Mutating a minibinder against an Rrf2 family transcriptional regulator

The site on this Rrf2 family transcriptional regulator, from an Actinomycetes bacterium, posed a problem of mixed chemistry. Its helices and loops offered hydrophobic side chains interspersed with polar and charged ones, so a binder had to cover the oily surface while accommodating the charges around it. The structures described here were modeled, and every effect on binding is a prediction drawn from them, not a measurement.

Target sequence: MISITAKAPYGISALVELALSPEGTPVPAAEIARKRGIPPQFLEQICATLRRAGLLVSQRGVKGGFRLAKPASEITALEVVEILDGSLGAGAEGVFRDAADAARAVLGKRTIEELAKSEAGGASPMYFI

Starting binder sequence: GRSAEAELFREVYKAMARVMLRRNGREDLEDEVMDYFDSDEFEEELEEDPNAFFETFLERVLN

A model of the two together, with the target as the first chain:
């Protein structure tokens, strides 16, 4: 069975927010949750998991928060999904394995940097074209 | 904003659906199924219950 839960989109959304933020500046979890519309309890669990996996670092204090542990260009959407929801298609057979392979191929071709740039570039006014 | 991850998962579901349709000999449904994943109906169902949506997705693709 292939399982993609709400954690995966929320986790990618959170990492995109960090990638859009000034380099080296921690972002408080509450600010990430507010900006991305992520329920705070979900975000706390997601950030703890991503930190344990080495994708986030935390900083204590009033001006603390989270920041990326490595460049956004080195974080694939696939690794984020599989860290949060487990290996896609684990134990799957036949058509479900083929579907999982297709999902993994799409996710493996996208980085957090690419997704963040698409949001920054996607603000271009379409009505001028 | 939020559309980057939404667009990504739309692409993921479309890729999975295409494989499943072809493996089940239902290429005749590809246009209709792709149109569904591009629709507001898909967006509404995903917002209601993301986990239950995946189980429904399998039922739709294979029927």
């Amino acid at each position: 069975m292939i399982s993609i839960t709400a954690k995966a989109p929320y986790g990618i959304s959170a990492l995109v927010e960090l990638a859009l933020s000034p380099e080296g500046t921690p972002v408080p979890a509450a600010e990430i949750a507010r900006k991305r519309g992520i329920p705070p309890q979900f975000l706390e669990q997601i950030c703890a998991t991503l930190r344990r996996a080495g994708l986030l670092v935390s900083q204590r204090g009033v001006k603390g928060g989270f920041r990326l542990a490595k460049p956004a260009s080195e974080i694939t959407a696939l690794e984020v999904v599989e860290i949060l929801d487990g290996s896609l298609g684990a134990g799957a057979e036949g058509v479900f394995r083929d579907a999982a392979d297709a999902a993994r191929a799409v996710l493996g071709k996208r980085t957090i940097e690419e997704l963040a740039k698409s949001e920054a570039g996607g603000a271009s006014p379409m009505y001028f074209i | 904003g939020r559309s980057a991850e939404a667009e990504l998962f739309r692409e993921v579901y479309k890729a999975m659906a295409r494989v499943m349709l072809r493996r089940n000999g239902r290429e005749d449904l590809e246009d209709e199924v792709m149109d569904y994943f591009d629709s507001d109906e898909f967006e509404e169902e995903l917002e209601e219950d993301p986990n239950a949506f995946f189980e429904t997705f399998l039922e739709r693709v294979l029927n």

The 63-residue binder engaged the target mainly through its first helix. Binder L8, F9, V12, M16, V19 and M20 supplied hydrophobic packing, while binder E5, E11 and R23 formed salt bridges with target R36, R110 and D98, respectively. Each design below was built on the baseline, the best binder up to that point, and compared with it. All mutations are in the binder.

E11K, in the first helix, was predicted to be neutral. The glutamate had packed against target V106 and paired with target R110. The lysine kept neither contact and placed a positive charge near that arginine, while binder N51 gained a hydrogen bond to the backbone of target I4. That a charge reversal was tolerated suggests this salt bridge contributed little.

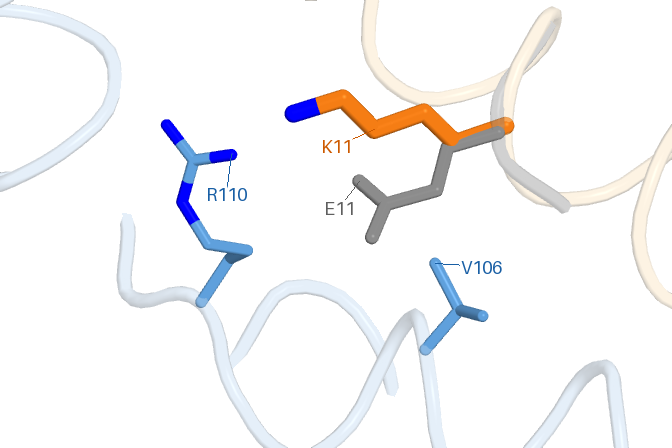
E11K beside target V106 and R110, with the old side chain in gray, the new one in orange and target residues in blue. Only one of the repeated predictions is pictured each time, with dashes for its possible hydrogen bonds; only those that persist from model to model count as bonds in the text.

With P50V, in the fourth helix, predicted binding was unchanged. The proline had rested against target A6, whereas the valine only grazed target I4. This small nonpolar contact appeared dispensable.

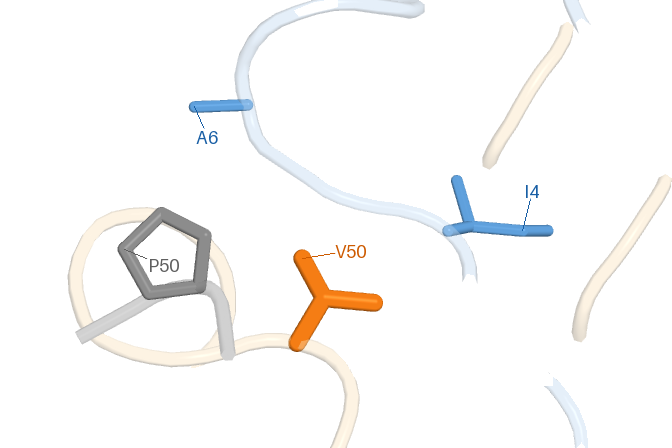
P50V with target I4 and A6.

E5D/L8I, both in the first helix, was predicted to be tolerated. Aspartate, one methylene shorter than glutamate, still lay against target I12 and S13 and near the like charge of target E119, but lost the hydrogen bond to S13 and the salt bridge to target R36. Isoleucine met the same target residues as leucine had, L107, R110 and L115. Preserved packing may have mattered more than the lost polar contacts.

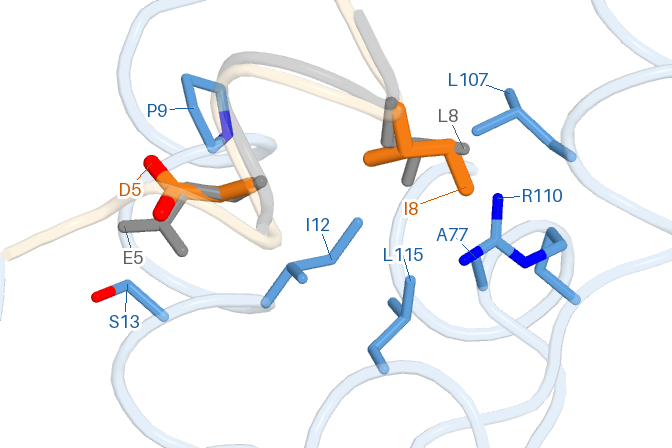
E5D/L8I among target residues including I12, S13, L107, R110 and L115.

R23K left predicted affinity about the same. Further along the first helix, the arginine had lain against target V95 and formed a salt bridge with target D98. Lysine, also long and positive, kept both interactions and packed against D98 as well.

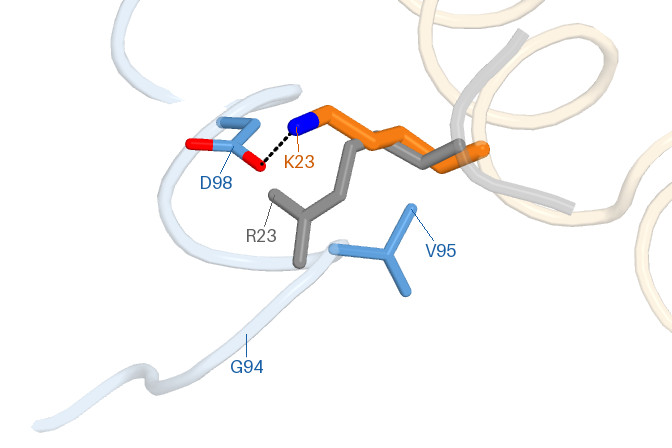
R23K near target G94, V95 and D98.

R23S was also predicted to be neutral. Serine still touched target V95 but had no charge to pair with target D98, and binder P50 lost its contact with target A6. Since both lysine and serine were accepted, position 23 apparently did not depend on a salt bridge.

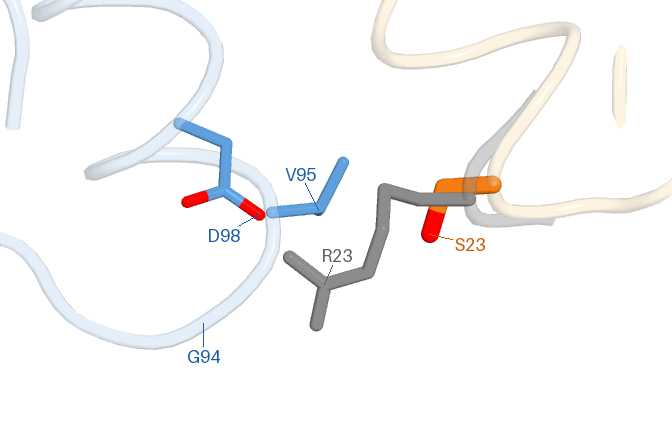
R23S near target G94, V95 and D98.

V19Y made the binder less likely to bind, by the model. The valine, in the first helix, had sat against target D98 and A99. Tyrosine reached target V95 and formed a hydrogen bond with D98, but lost the contact with A99. A compact side chain probably fitted against that small alanine better than a ring did, and the new hydrogen bond did not compensate.

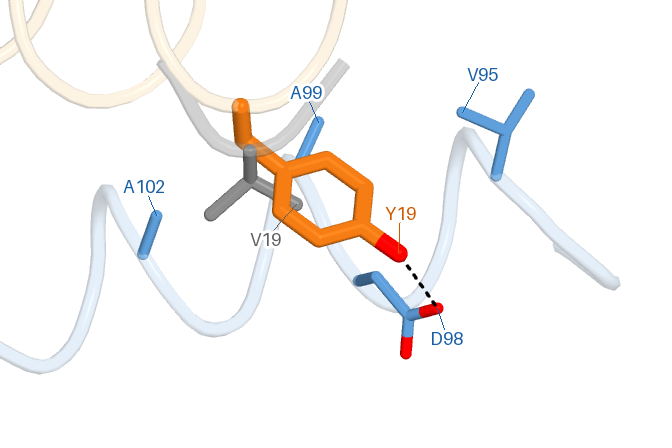
V19Y with target V95, D98, A99 and A102.

R2K/F54I was predicted to be neutral. Position 2, in the binder's opening loop, made no lasting contact as either residue, and position 54, in the fourth helix, only brushed target I2 before and after. Binder P50 gained contact with target T5, while binder M20 lost target F96. Both mutations retained the general character of marginal residues, which may explain the tolerance.

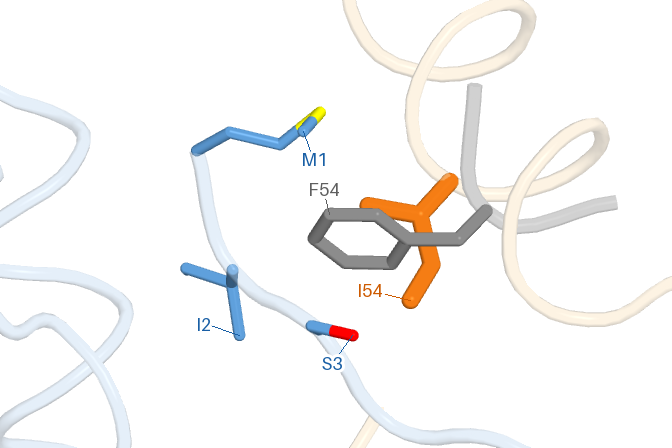
F54I beside target M1, I2 and S3.

For N51H, predicted binding was unchanged. This fourth-helix residue faced the loop at the target's N terminus, and its contact moved from target T5 to target S3. Exchanging one polar side chain and one polar partner for another seemed an even trade.

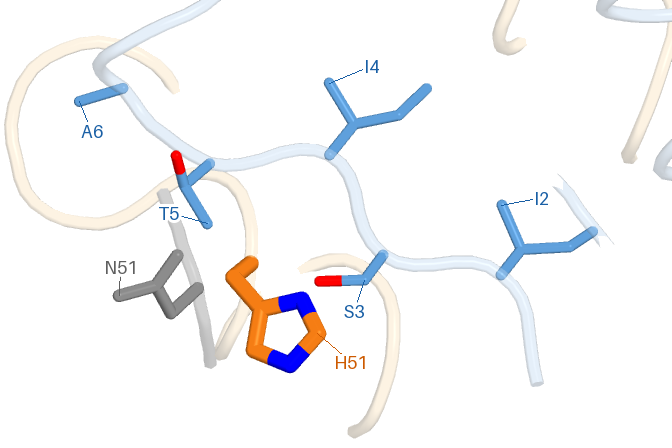
N51H along target residues I2 to A6.

A15L/L62K was predicted to be deleterious. The first-helix alanine had only skimmed target A102 and V106, and the leucine packed against A102. In the fourth helix, K62 reached target F96, where the original leucine had no stable partner. Binder P50 and N51 gained contacts with target T5 and the backbone of target I4, but binder V19 lost target A99, as it had in V19Y. The larger residue at 15 may have held the helix away from the target, or the lysine may have been a poor neighbor for a phenylalanine. The two effects could not be separated.

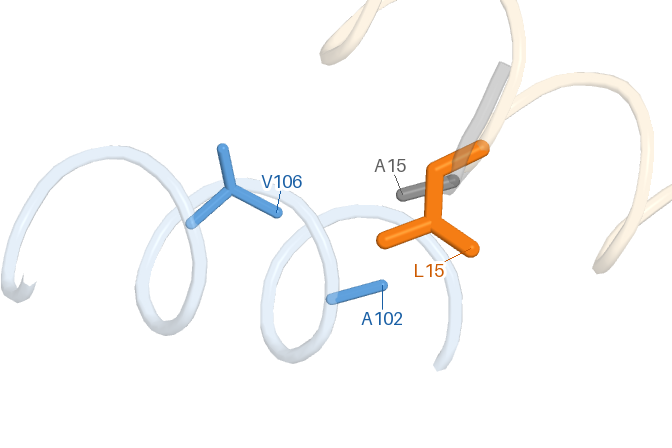
A15L facing target A102 and V106.

With L8F/A15Q, predicted affinity decreased sharply. The phenylalanine kept target L107 and R110, lost L115, and reached A77, V106 and Y127, while the glutamine packed against target V106. Binder Y13 and M16 gained contacts with target I4, and binder L46 with target A6, but binder A4 came away from target L115 and E119. Enlarging two residues on the binding helix may have shifted how it sat, although neither was tested alone. New contacts did not guarantee a better predicted fit.

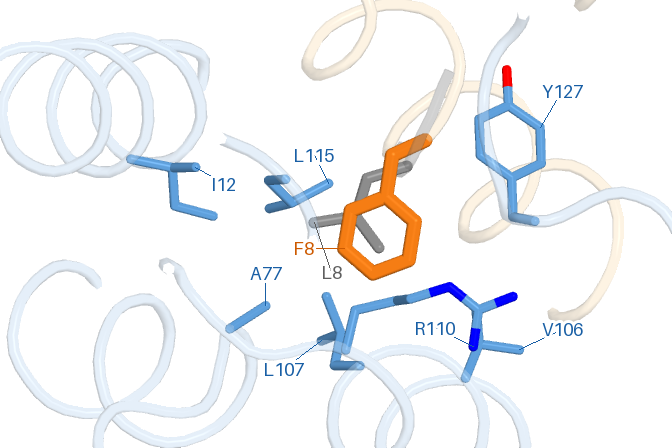
L8F among target residues including A77, V106, L107, R110, L115 and Y127.

A6I was predicted to be beneficial and became the new baseline. Neither alanine nor isoleucine at this first-helix position made a sustained contact with the target, although binder L8 now also packed against target I12. The larger hydrophobic side chain may have acted indirectly on the helix's placement, but the contacts offered no clear explanation.

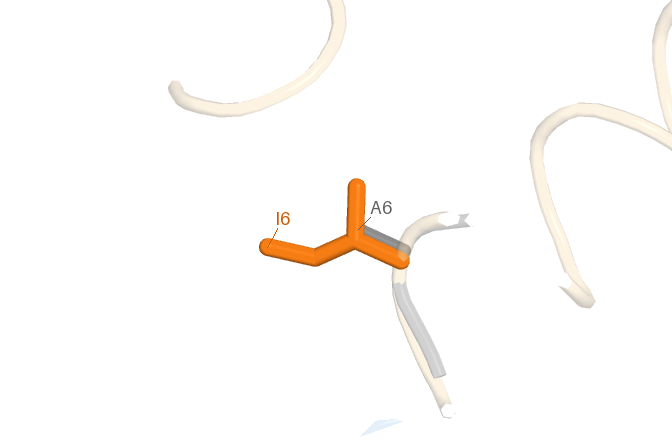
A6I, with no target residue close enough to be drawn.

On this baseline, G1S/R2P was predicted to be tolerated. The serine made a glancing contact with target A123 that glycine had lacked, and the proline gave up the arginine's faint contact with target E119. These loop residues seemed too loosely engaged for the exchange to matter.

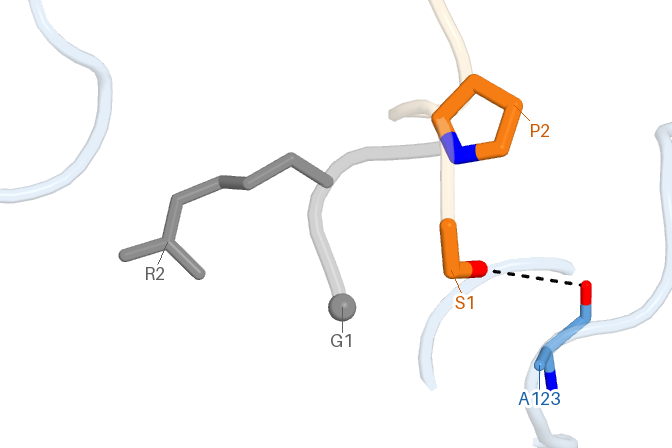
G1S/R2P near target A123, with the old binder laid onto the new pose.

V12F left predicted binding unchanged. The valine had sat in the middle of the hydrophobic face, against target A103, V106 and L107. Phenylalanine kept A103 and L107 and exchanged V106 for target I4, which binder F9 no longer touched. Binder L8 and A15 gained target A77 and A102, while binder E11 lost V106. The surface apparently had room for a ring here, but the packing was redistributed without predicted gain.

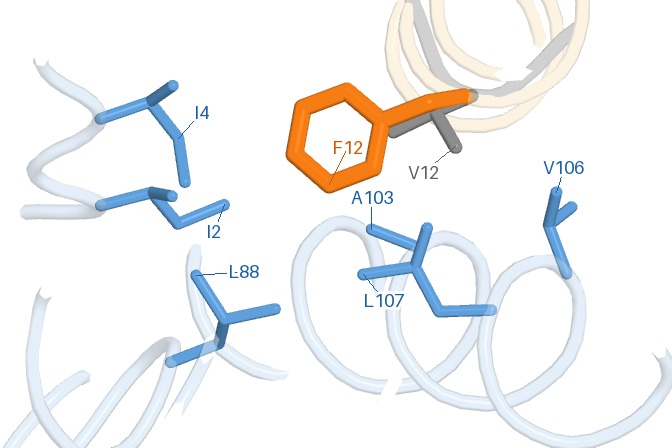
V12F with target I2, I4, L88, A103, V106 and L107.

R2P/M16I was predicted to be neutral. The proline again dropped the slight contact with target E119. In the first helix, methionine had spanned target I2, A99 and A103, and the shorter isoleucine retained I2 and A103. Binder M20 also lost A99 and binder E11 lost target V106, while binder A15, N51 and F54 gained target A102, A6 and I4, respectively. A branched hydrophobic residue thus seemed adequate at 16.

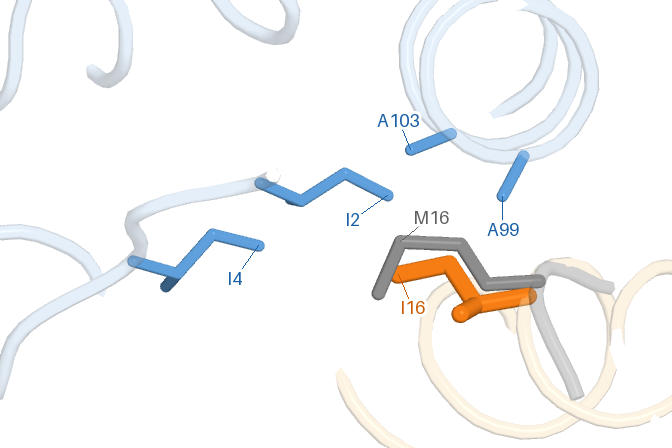
M16I with target I2, I4, A99 and A103.

V12G/E55A was predicted to be severely damaging. Glycine only grazed target A103 and V106 and no longer reached L107, while position 55, in the fourth helix, had no consistent target contact either way. Binder L8 traded target I12 for V106, binder A15 gained target A102, and binder A4 lost its packing and backbone hydrogen bond with target E119. V12G was not isolated, but it is the likelier cause, since glycine leaves a gap in a hydrophobic interface and tends to destabilize helices.

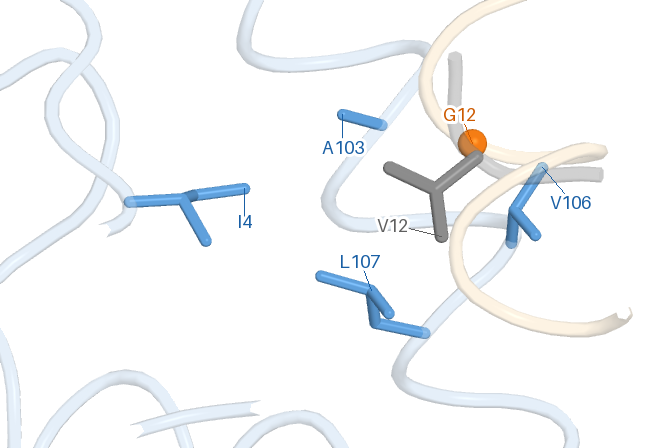
V12G with target I4, A103, V106 and L107.

With M16G/R23S, predicted binding was reduced. Glycine lost the methionine's packing, leaving only light contact with target A99 and A102, and serine again gave up the salt bridge with target D98. Binder L8 and E11 lost target I12 and V106, though binder A15 gained A102. Because R23S alone had been neutral on the earlier baseline, the missing hydrophobic side chain at 16 was probably responsible.

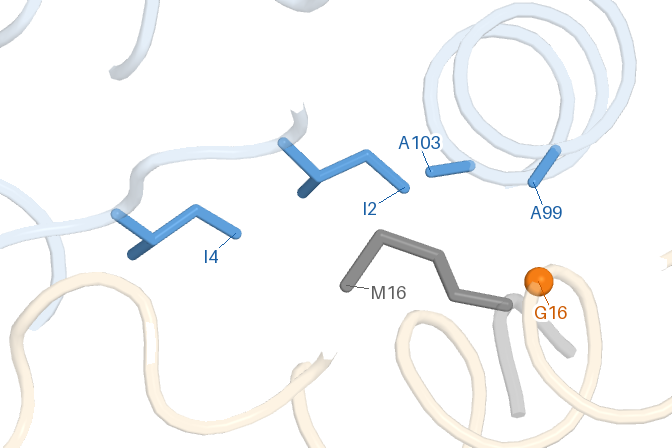
M16G with target I2, I4, A99 and A103.

N51Q was predicted to be neutral. In this baseline the asparagine only brushed target S3, I4 and T5. The longer glutamine packed against S3 and formed hydrogen bonds to the backbone of target I2 and I4, and its own backbone also bonded with that of I4. Such bonds to an exposed loop may do little more than replace bonds to water.

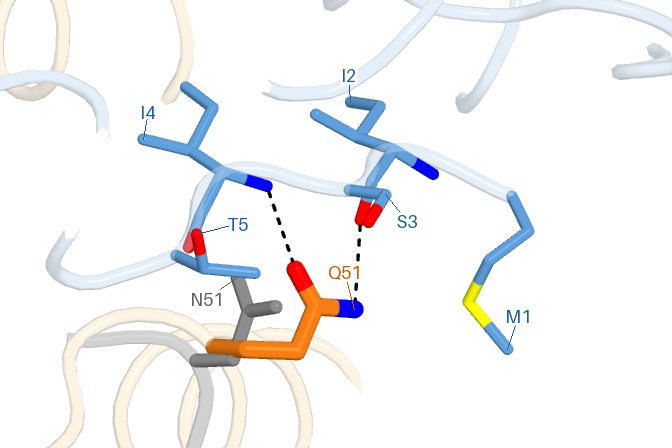
N51Q along target residues M1 to T5.

G1Y/A4G was predicted to be deleterious. The tyrosine packed against target P9 and Y10, where glycine had made no lasting contact. Near the start of the first helix, A4 had packed against target L115 and E119 and made a backbone hydrogen bond to E119, but G4 kept only a faint contact with L115. Binder R2 gained a salt bridge with E119, while binder E5 and L8 both lost target I12. Losing the alanine may have loosened this end of the helix, or the tyrosine may have displaced it.

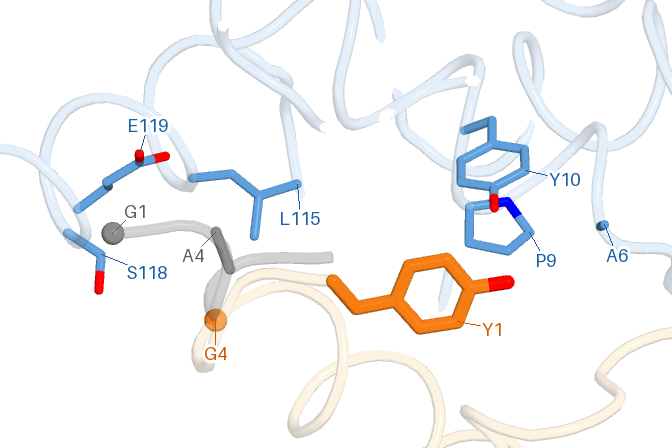
G1Y/A4G among target A6, P9, Y10, L115, S118 and E119.

With G1S/T56E, predicted affinity increased, and this design became the baseline. Neither the loop residue at 1 nor the fourth-helix residue at 56 held a contact with the target, before or after. Binder L8 lost target I12, so the contact gained with A6I was evidently not essential. Glutamate favors helices more than threonine does and might have steadied the fold, but T56E was not tested alone and the contacts did not account for the gain.

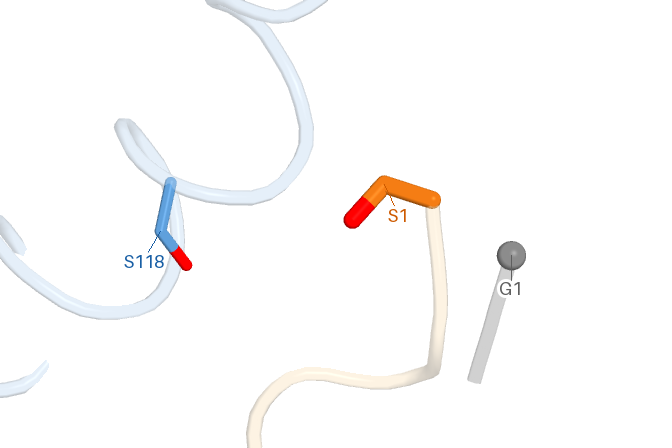
G1S near target S118, with the old binder laid onto the new pose.

That design was the best overall. It carried G1S/A6I/T56E, had a confidently modeled interface, and was more likely to bind than the starting sequence, by the model.

Final binder sequence: SRSAEIELFREVYKAMARVMLRRNGREDLEDEVMDYFDSDEFEEELEEDPNAFFEEFLERVLN

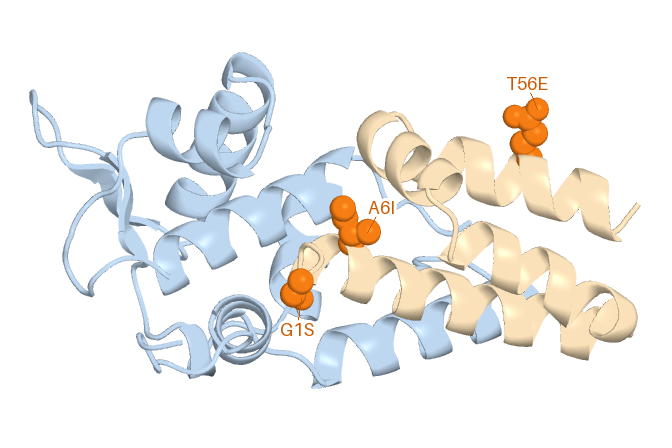
The final complex, with the target in pale blue, the binder in pale orange and side chains that differ from the start as orange spheres.

Against this target, the predictions favored an intact hydrophobic face on the binder's first helix. That meant leucine or isoleucine at 8 against target L107 and L115, valine or phenylalanine at 12 against target A103 and L107, methionine or isoleucine at 16 against target I2 and A103, and a compact valine at 19 against target A99. Binder A4 rested on target L115 and E119. Binder F9, against target I4, A8, P9, I12 and V81, and binder M20, against target V95, F96 and A99, completed the face but were never varied.

The predictions disfavored tyrosine at 19 and designs with glycine at 4, 12 or 16 or larger residues at 15, although those glycines and enlargements always came with a second mutation. The salt bridges from binder positions 5, 11 and 23 each appeared expendable, and extra hydrogen bonds from 51 brought no predicted benefit. The predicted gains came from residues with no lasting target contact, so the model favored keeping the close nonpolar fit and making changes around it.